Student: The target is an ArsR family DNA-binding transcriptional regulator from Nonomuraea: MRVLPHPATEDIQLTEVLRALSDPVRLAIVHKLAEQAEMTCSAAGWDLGVHKSTVSHHYRTLREAGVILSKQDGRKIYLSLRWDDLETRFPGVLGSVLSAARASVPSVSAEAPDPRHHSHPTSRP

The starting design is a 71-residue minibinder: SPPTPSEWRINYMLDDLRFKVRTGEIDEEELLEAIERILAYAREKGVSERFFREVLRNLREIAEEFRRRQQ

Predicted starting complex, target first:
């Protein structure tokens, strides 16, 4: 298992974090990761409605800004939020952004068919 | 004094859970799982007894709101 490169906590810059969060797809990815401790890249990107190459760029942008940790285990990459590191550096910022975004920006449009959770029958919003 | 990093994260988790209850985006099984996750995190981080009682109070309010919306 291998951790992909990301900045040390003390090198994380607020402006880079805010820039990384300023995209609807990246914000949706971060919202999913806030709800679950860890997800594969496939699971995190499944219902985002964008091309696979675009999704990889989004993960790299988040990783290089210090927002996510990426662990490679064979052919799978597992993603998680660096929440404690971000709260140590910028108390209250990540949670406030996510709370505000939840109220005004939907999850991925698309067709998030499942969620197995719409009203019931679907999972994702 | 300002919340600690763990308290900020727990406050976000509570706020997010309350939002999902208010919007109907969560069922009972998911609610119980979220409650368990919040309590487990609070115990892992060793939050103060006073803050833990606040967490319990918030979770009770959220669960009661969920039950009212089921009616």
């Amino acid at each position: 298992m291998r951790v992909l490169p990301h900045p040390a906590t003390e090198d994380i810059q607020l402006t880079e974090v805010l820039r990384a969060l300023s995209d609807p797809v990246r914000l949706a990815i971060v919202h999913k990761l806030a709800e679950q401790a860890e997800m594969t890249c496939s699971a995190a990107g499944w219902d985002l409605g964008v091309h696979k190459s675009t999704v990889s760029h989004h993960y790299r942008t988040l990783r290089e800004a210090g927002v996510i940790l990426s662990k490679q285990d064979g052919r799978k990459i597992y993603l998680s939020l660096r929440w404690d590191d971000l709260e140590t550096r910028f108390p209250g910022v990540l949670g406030s952004v996510l709370s505000a975004a939840r109220a005004s920006v939907p999850s991925v449009s698309a067709e998030a068919p499942d969620p197995r959770h719409h009203s019931h029958p679907t999972s994702r919003p | 004094s300002p919340p600690t990093p763990s308290e900020w994260r727990i406050n976000y988790m509570l706020d997010d859970l309350r939002f999902k209850v208010r919007t109907g985006e969560i069922d009972e099984e998911e609610l119980l799982e979220a409650i368990e996750r919040i309590l487990a995190y609070a115990r892992e981080k060793g939050v103060s007894e006073r803050f833990f009682r606040e967490v319990l109070r918030n979770l009770r309010e959220i669960a009661e709101e969920f039950r009212r919306r089921q009616q």

How does it sit?

Tutor: The structures and the effects on binding are all computed estimates, untested by experiment. The binder's first helix makes most of the contact. Its Pro5 rests on target Glu87, Trp8 on Glu87, Pro91 and Gly92, Arg9 on Trp83, Tyr12 on Trp83, Gly95 and Leu98, and Phe19 on Arg102. Binder Asp16 and Lys20 form salt bridges with target Arg102 and Glu35, respectively. From the second helix, Tyr41 and Lys45 reach target Asp84.

Student: What happens with Trp8Lys, which replaces the ring lying against target Glu87, Pro91 and Gly92?

Tutor: The modelled interface improves, and this variant becomes the parent sequence for further substitutions. Lys8 forms a salt bridge with Glu87. Binder Pro5 and Arg9 gain hydrogen bonds to the target, while Tyr41 loses one. Shedding the bulky ring may let the helix settle differently, so the charge need not be the cause.

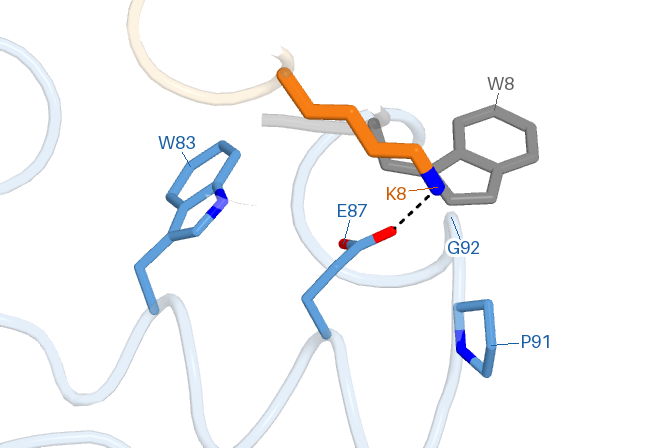
Trp8Lys near target Glu87, Pro91 and Gly92, with the old side chain gray, the new one orange and target residues blue. Here and below, any dashes link polar atoms that lie close in one sampled model; some don't hold up in repeat predictions, and the text doesn't count them.

Student: Binder Tyr12 now hydrogen-bonds to target His31 and touches Ala34, Trp83 and Leu98. What about Tyr12Phe?

Tutor: It comes out ahead in the prediction and is kept. Phe12 touches all four residues without the hydrogen bond. This largely nonpolar patch probably suits a ring with no hydroxyl to bury.

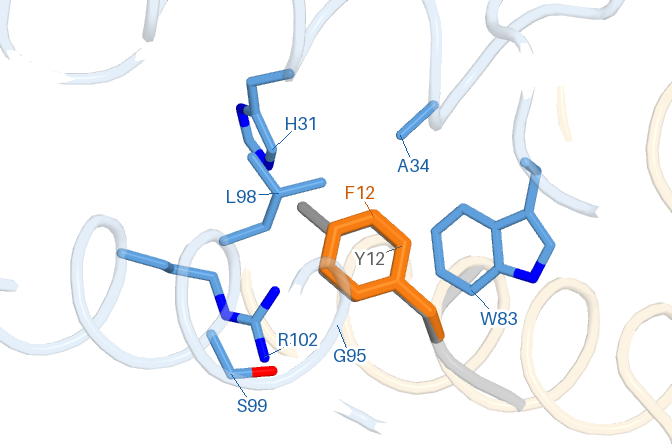
Tyr12Phe among target His31, Ala34, Trp83 and Leu98.

Student: And Thr23Leu, where the threonine only grazes target Ser107?

Tutor: The prediction hardly moves, so the parent sequence keeps Thr23. Leu23 finds no consistent contact, suggesting that it lies beyond the useful interface.

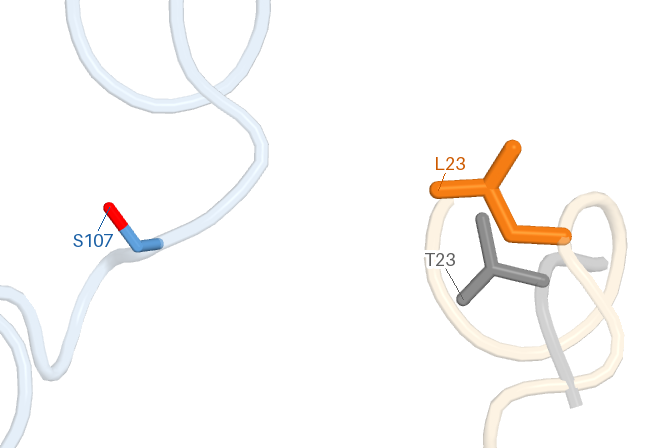
Thr23Leu with target Ser107.

Student: Binder Arg9 lies against target Trp83 and hydrogen-bonds to the backbone of Leu33 and Gln36. How does Arg9His fare?

Tutor: It outperforms the parent sequence in silico and is carried forward. His9 stays on Trp83 and bonds to the backbone of target Ala34. Binder Ser6 and Arg37 gain hydrogen bonds to target Asp84 and Gln36, respectively, and binder Met13 meets target Ala37. A compact ring may allow these neighbours a closer fit.

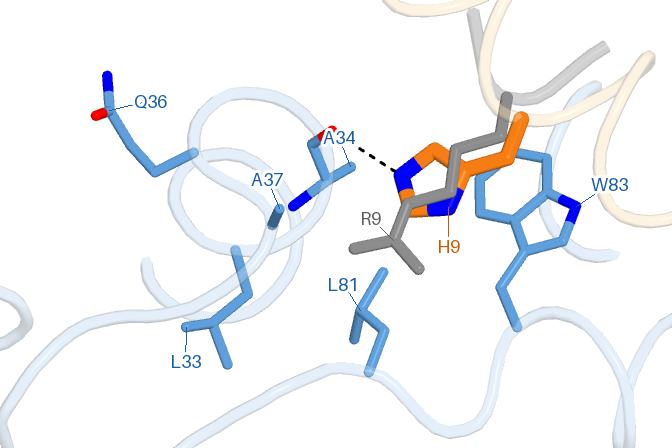
Arg9His with target Leu33, Ala34, Gln36 and Trp83.

Student: Binder Asp16 pairs with target Arg102 and hydrogen-bonds to His31, while lying against the similarly charged Glu35. What does Asp16Ser do?

Tutor: The variant is superior by the score, and Ser16 joins the parent sequence. Its hydroxyl hydrogen-bonds to Glu35. Turning a repulsion into a bond plausibly outweighs the lost partners.

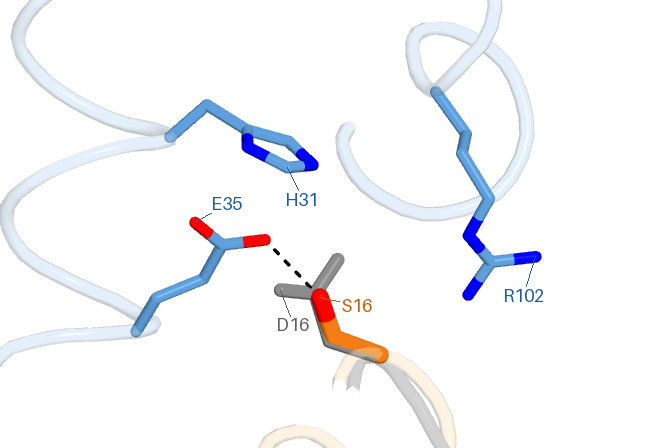
Asp16Ser beside target His31, Glu35 and Arg102.

Student: What about His9Gln, given the histidine's contacts with target Ala34 and Trp83?

Tutor: The modelled interface deteriorates sharply, so His9 stays. Gln9 still touches Trp83 but loses both the packing and the backbone hydrogen bond at Ala34. The rigid ring probably positions its donor better than a flexible amide can.

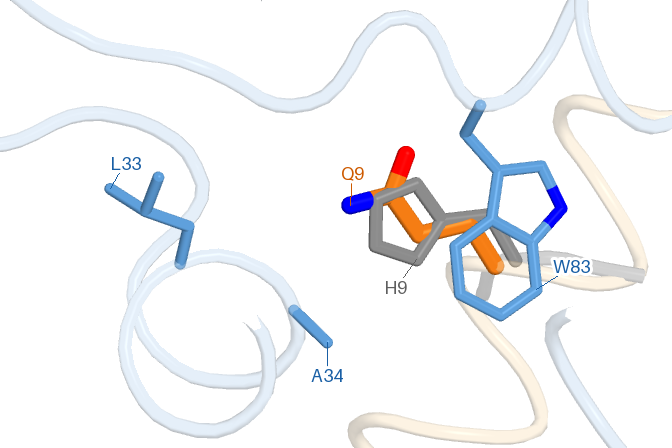
His9Gln with target Leu33, Ala34 and Trp83.

Student: Binder Phe19 leans on target Arg102. How does Phe19Val compare?

Tutor: It comes out about level and is not adopted. Val19 also reaches Arg102, so the contact apparently needs no aromatic ring.

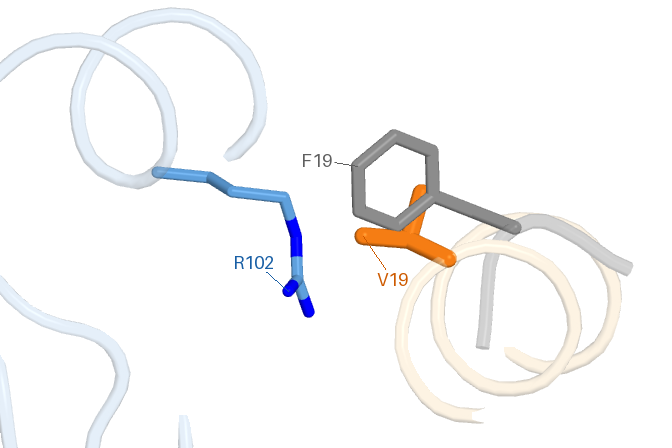
Phe19Val beside target Arg102.

Student: On the binder's second helix, Arg37 touches and hydrogen-bonds to target Gln36. What follows from Arg37Tyr?

Tutor: It falls far behind in the prediction, and Arg37 remains. Tyr37 lies against target Gln36 and Ala37 and bonds to the backbone of Glu38, but binder His9 loses its packing against target Ala34. Accommodating the ring may disturb the first helix.

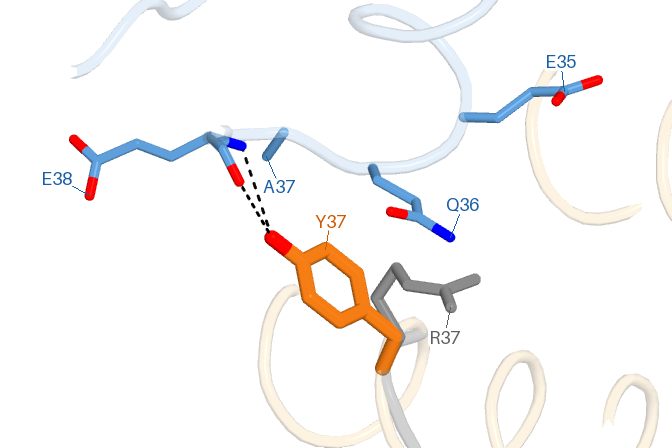
Arg37Tyr near target Gln36, Ala37 and Glu38, with the old binder overlaid on the new pose.

Student: And Phe19Arg, replacing the ring next to target Arg102?

Tutor: There is little difference by the score, and Phe19 stays. Arg19 keeps the contact despite bringing two positive charges together, perhaps because flexible side chains can ease the repulsion.

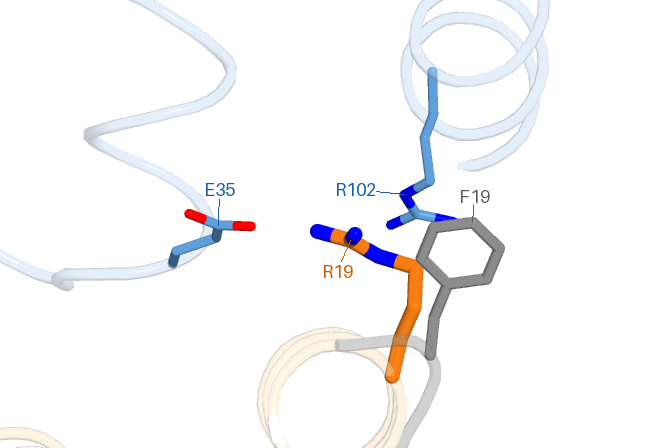
Phe19Arg with target Glu35 and Arg102.

Student: Binder Pro5 sits against target Asp84 and Glu87, and its backbone hydrogen-bonds to Trp83. What happens with Pro5Leu?

Tutor: It underperforms badly in silico and is dropped. Leu5 retains those contacts, but binder Ser6 loses its hydrogen bond to Asp84. Proline's constrained backbone may set up the start of the helix and so position its neighbour.

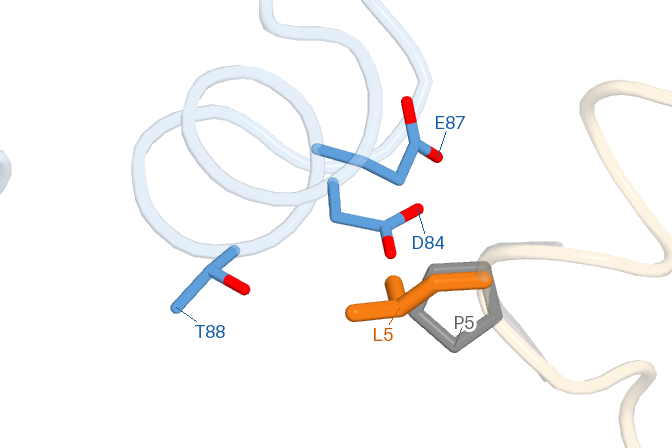
Pro5Leu near target Asp84, Glu87 and Thr88, with the old binder superimposed on the new pose.

Student: What about Pro5Asp, at that same contact with target Trp83, Asp84 and Glu87?

Tutor: This variant is far inferior by the score, so Pro5 is retained. Asp5 keeps the contacts and adds a hydrogen bond to target Thr88, but puts negative charge beside Asp84 and Glu87. The bond from binder Ser6 disappears again. Losing proline is the likely shared problem, with repulsion a possible extra cost.

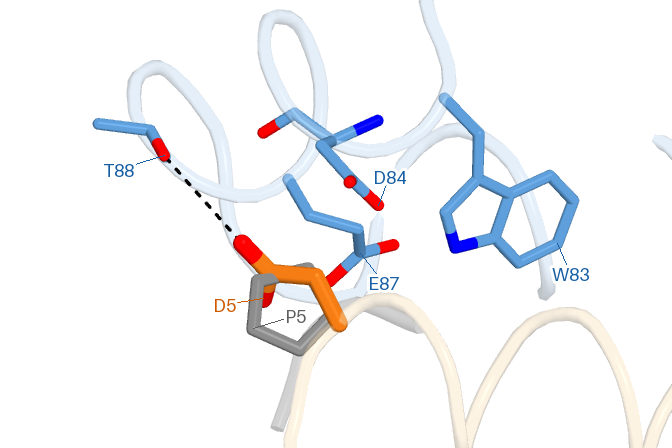
Pro5Asp with target Trp83, Asp84, Glu87 and Thr88.

Student: How does Phe19Gln do, exchanging the ring on target Arg102 for an amide?

Tutor: It roughly ties in silico, leaving the parent sequence as it is. Gln19 still touches Arg102, so a polar side chain seems acceptable here.

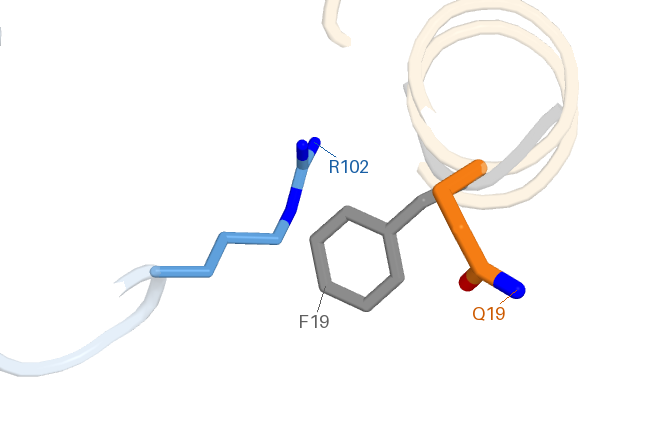
Phe19Gln next to target Arg102.

Student: Binder Phe12 nestles against target Ala34, Trp83 and Leu98. What is the result of Phe12Ser?

Tutor: It comes out far behind in the prediction, and Phe12 stays. The binder cannot be placed reliably, so the new contacts are uncertain. Serine is presumably too small and polar to cover that hydrophobic patch.

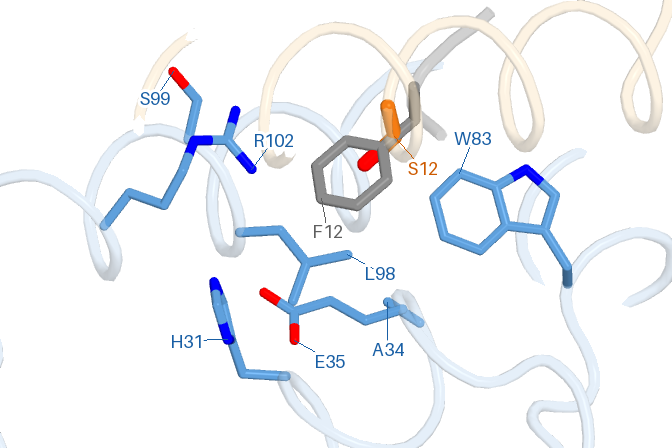
Phe12Ser with target Ala34, Trp83 and Leu98.

Student: And Lys8Leu, where the lysine lies along target Glu87 and forms a salt bridge with it?

Tutor: The modelled interface holds about steady, and Lys8 remains. Leu8 touches Glu87 with no salt bridge, which suggests that the earlier gain owes more to removing tryptophan than to adding charge.

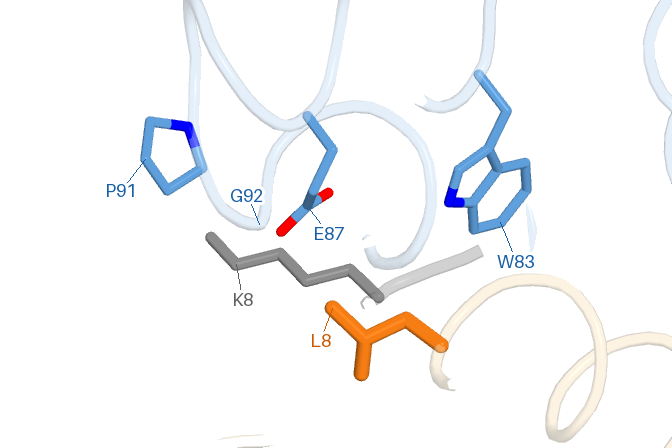
Lys8Leu near target Trp83, Glu87, Pro91 and Gly92.

Student: Binder Tyr41 now rests on target Ala37. What does Tyr41Phe do?

Tutor: The prediction is much the same, so the substitution is not kept. Phe41 also rests on Ala37, and the hydroxyl appears dispensable.

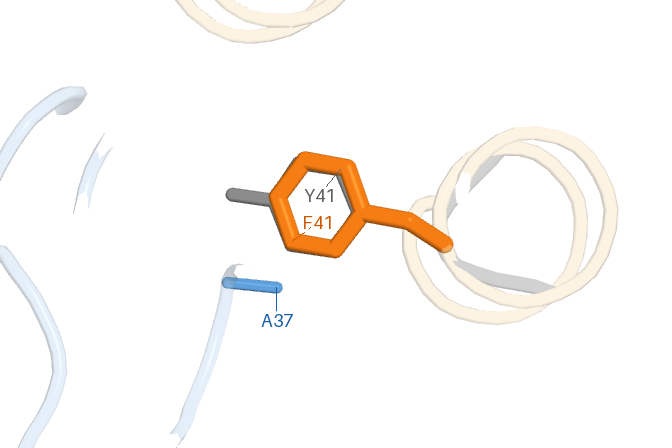
Tyr41Phe beside target Ala37.

Student: What about Arg37Val, given the arginine's packing and hydrogen bond with target Gln36?

Tutor: It is about even by the score, and Arg37 stays. Val37 touches Gln36 without the hydrogen bond. The trouble with tyrosine therefore probably comes from its bulky ring rather than from losing arginine.

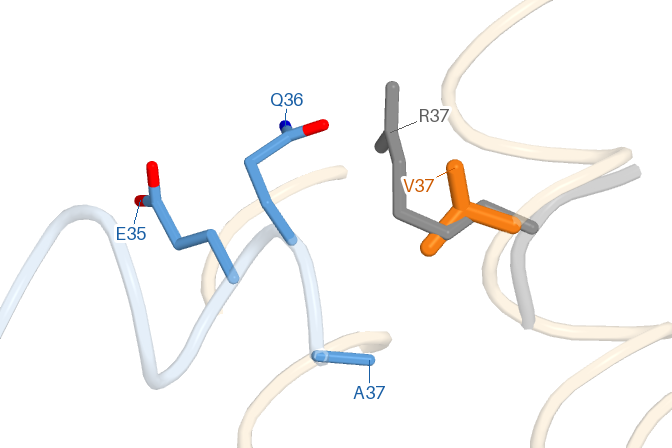
Arg37Val with target Glu35, Gln36 and Ala37.

Student: How does Phe19His fare, changing the ring that meets target Arg102?

Tutor: It performs comparably in silico and is not carried forward. His19 preserves the contact, which seems indifferent to the ring's polarity.

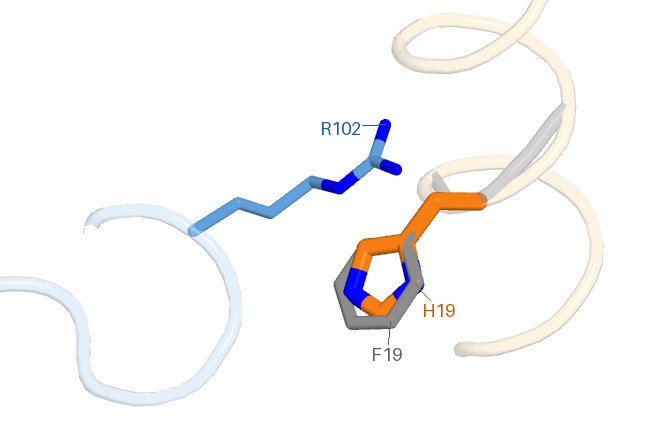
Phe19His beside target Arg102, with the old binder overlaid on the new pose.

Student: And Phe19Leu, at the same contact with target Arg102?

Tutor: The modelled interface is essentially unchanged, and Phe19 remains. Leu19 lies against Arg102 like the other replacements, pointing to an undemanding contact.

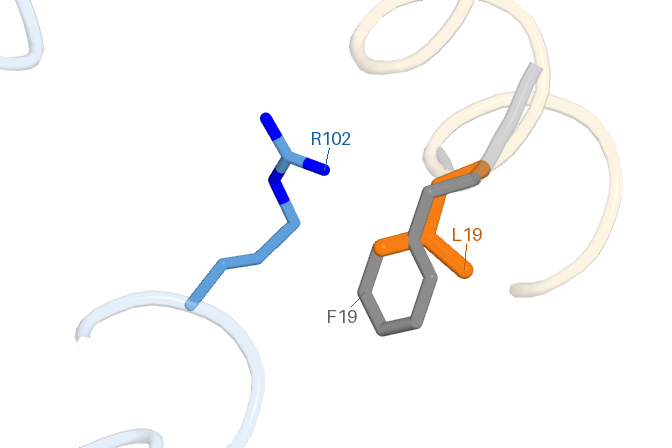
Phe19Leu with target Arg102.

Student: Which design is best overall?

Tutor: The one carrying Trp8Lys + Arg9His + Tyr12Phe + Asp16Ser, which comes out far ahead of the start in the prediction and has a confidently modelled interface. Its sequence is: SPPTPSEKHINFMLDSLRFKVRTGEIDEEELLEAIERILAYAREKGVSERFFREVLRNLREIAEEFRRRQQ

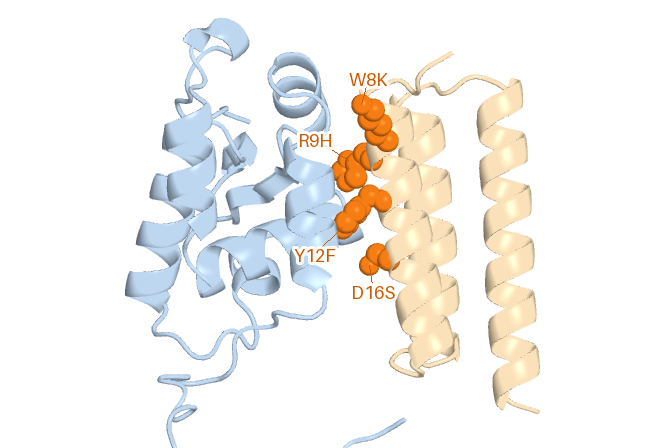
The whole final complex, with the target pale blue, the binder pale orange and side chains that differ from the start as orange spheres.

Student: What does this target want from a binder?

Tutor: The predictions favor a helix anchored by proline at position 5 beside target Asp84 and Glu87, histidine at 9 on target Trp83 and bonded to the Ala34 backbone, and a nonpolar ring at 12 against target Ala34, Trp83 and Leu98. At 16, they prefer a small, neutral hydrogen-bond donor facing target Glu35. Binder Lys20 and Lys45 supply salt bridges to target Glu35 and Asp84, though no variant tests their worth.

Binder position 19 is permissive, 8 accepts lysine or leucine, 37 arginine or valine, and 41 tyrosine or phenylalanine. For predicted binding, avoid tryptophan at 8, tyrosine at 37, an acid at 16, a small polar residue at 12, and giving up Pro5 or His9.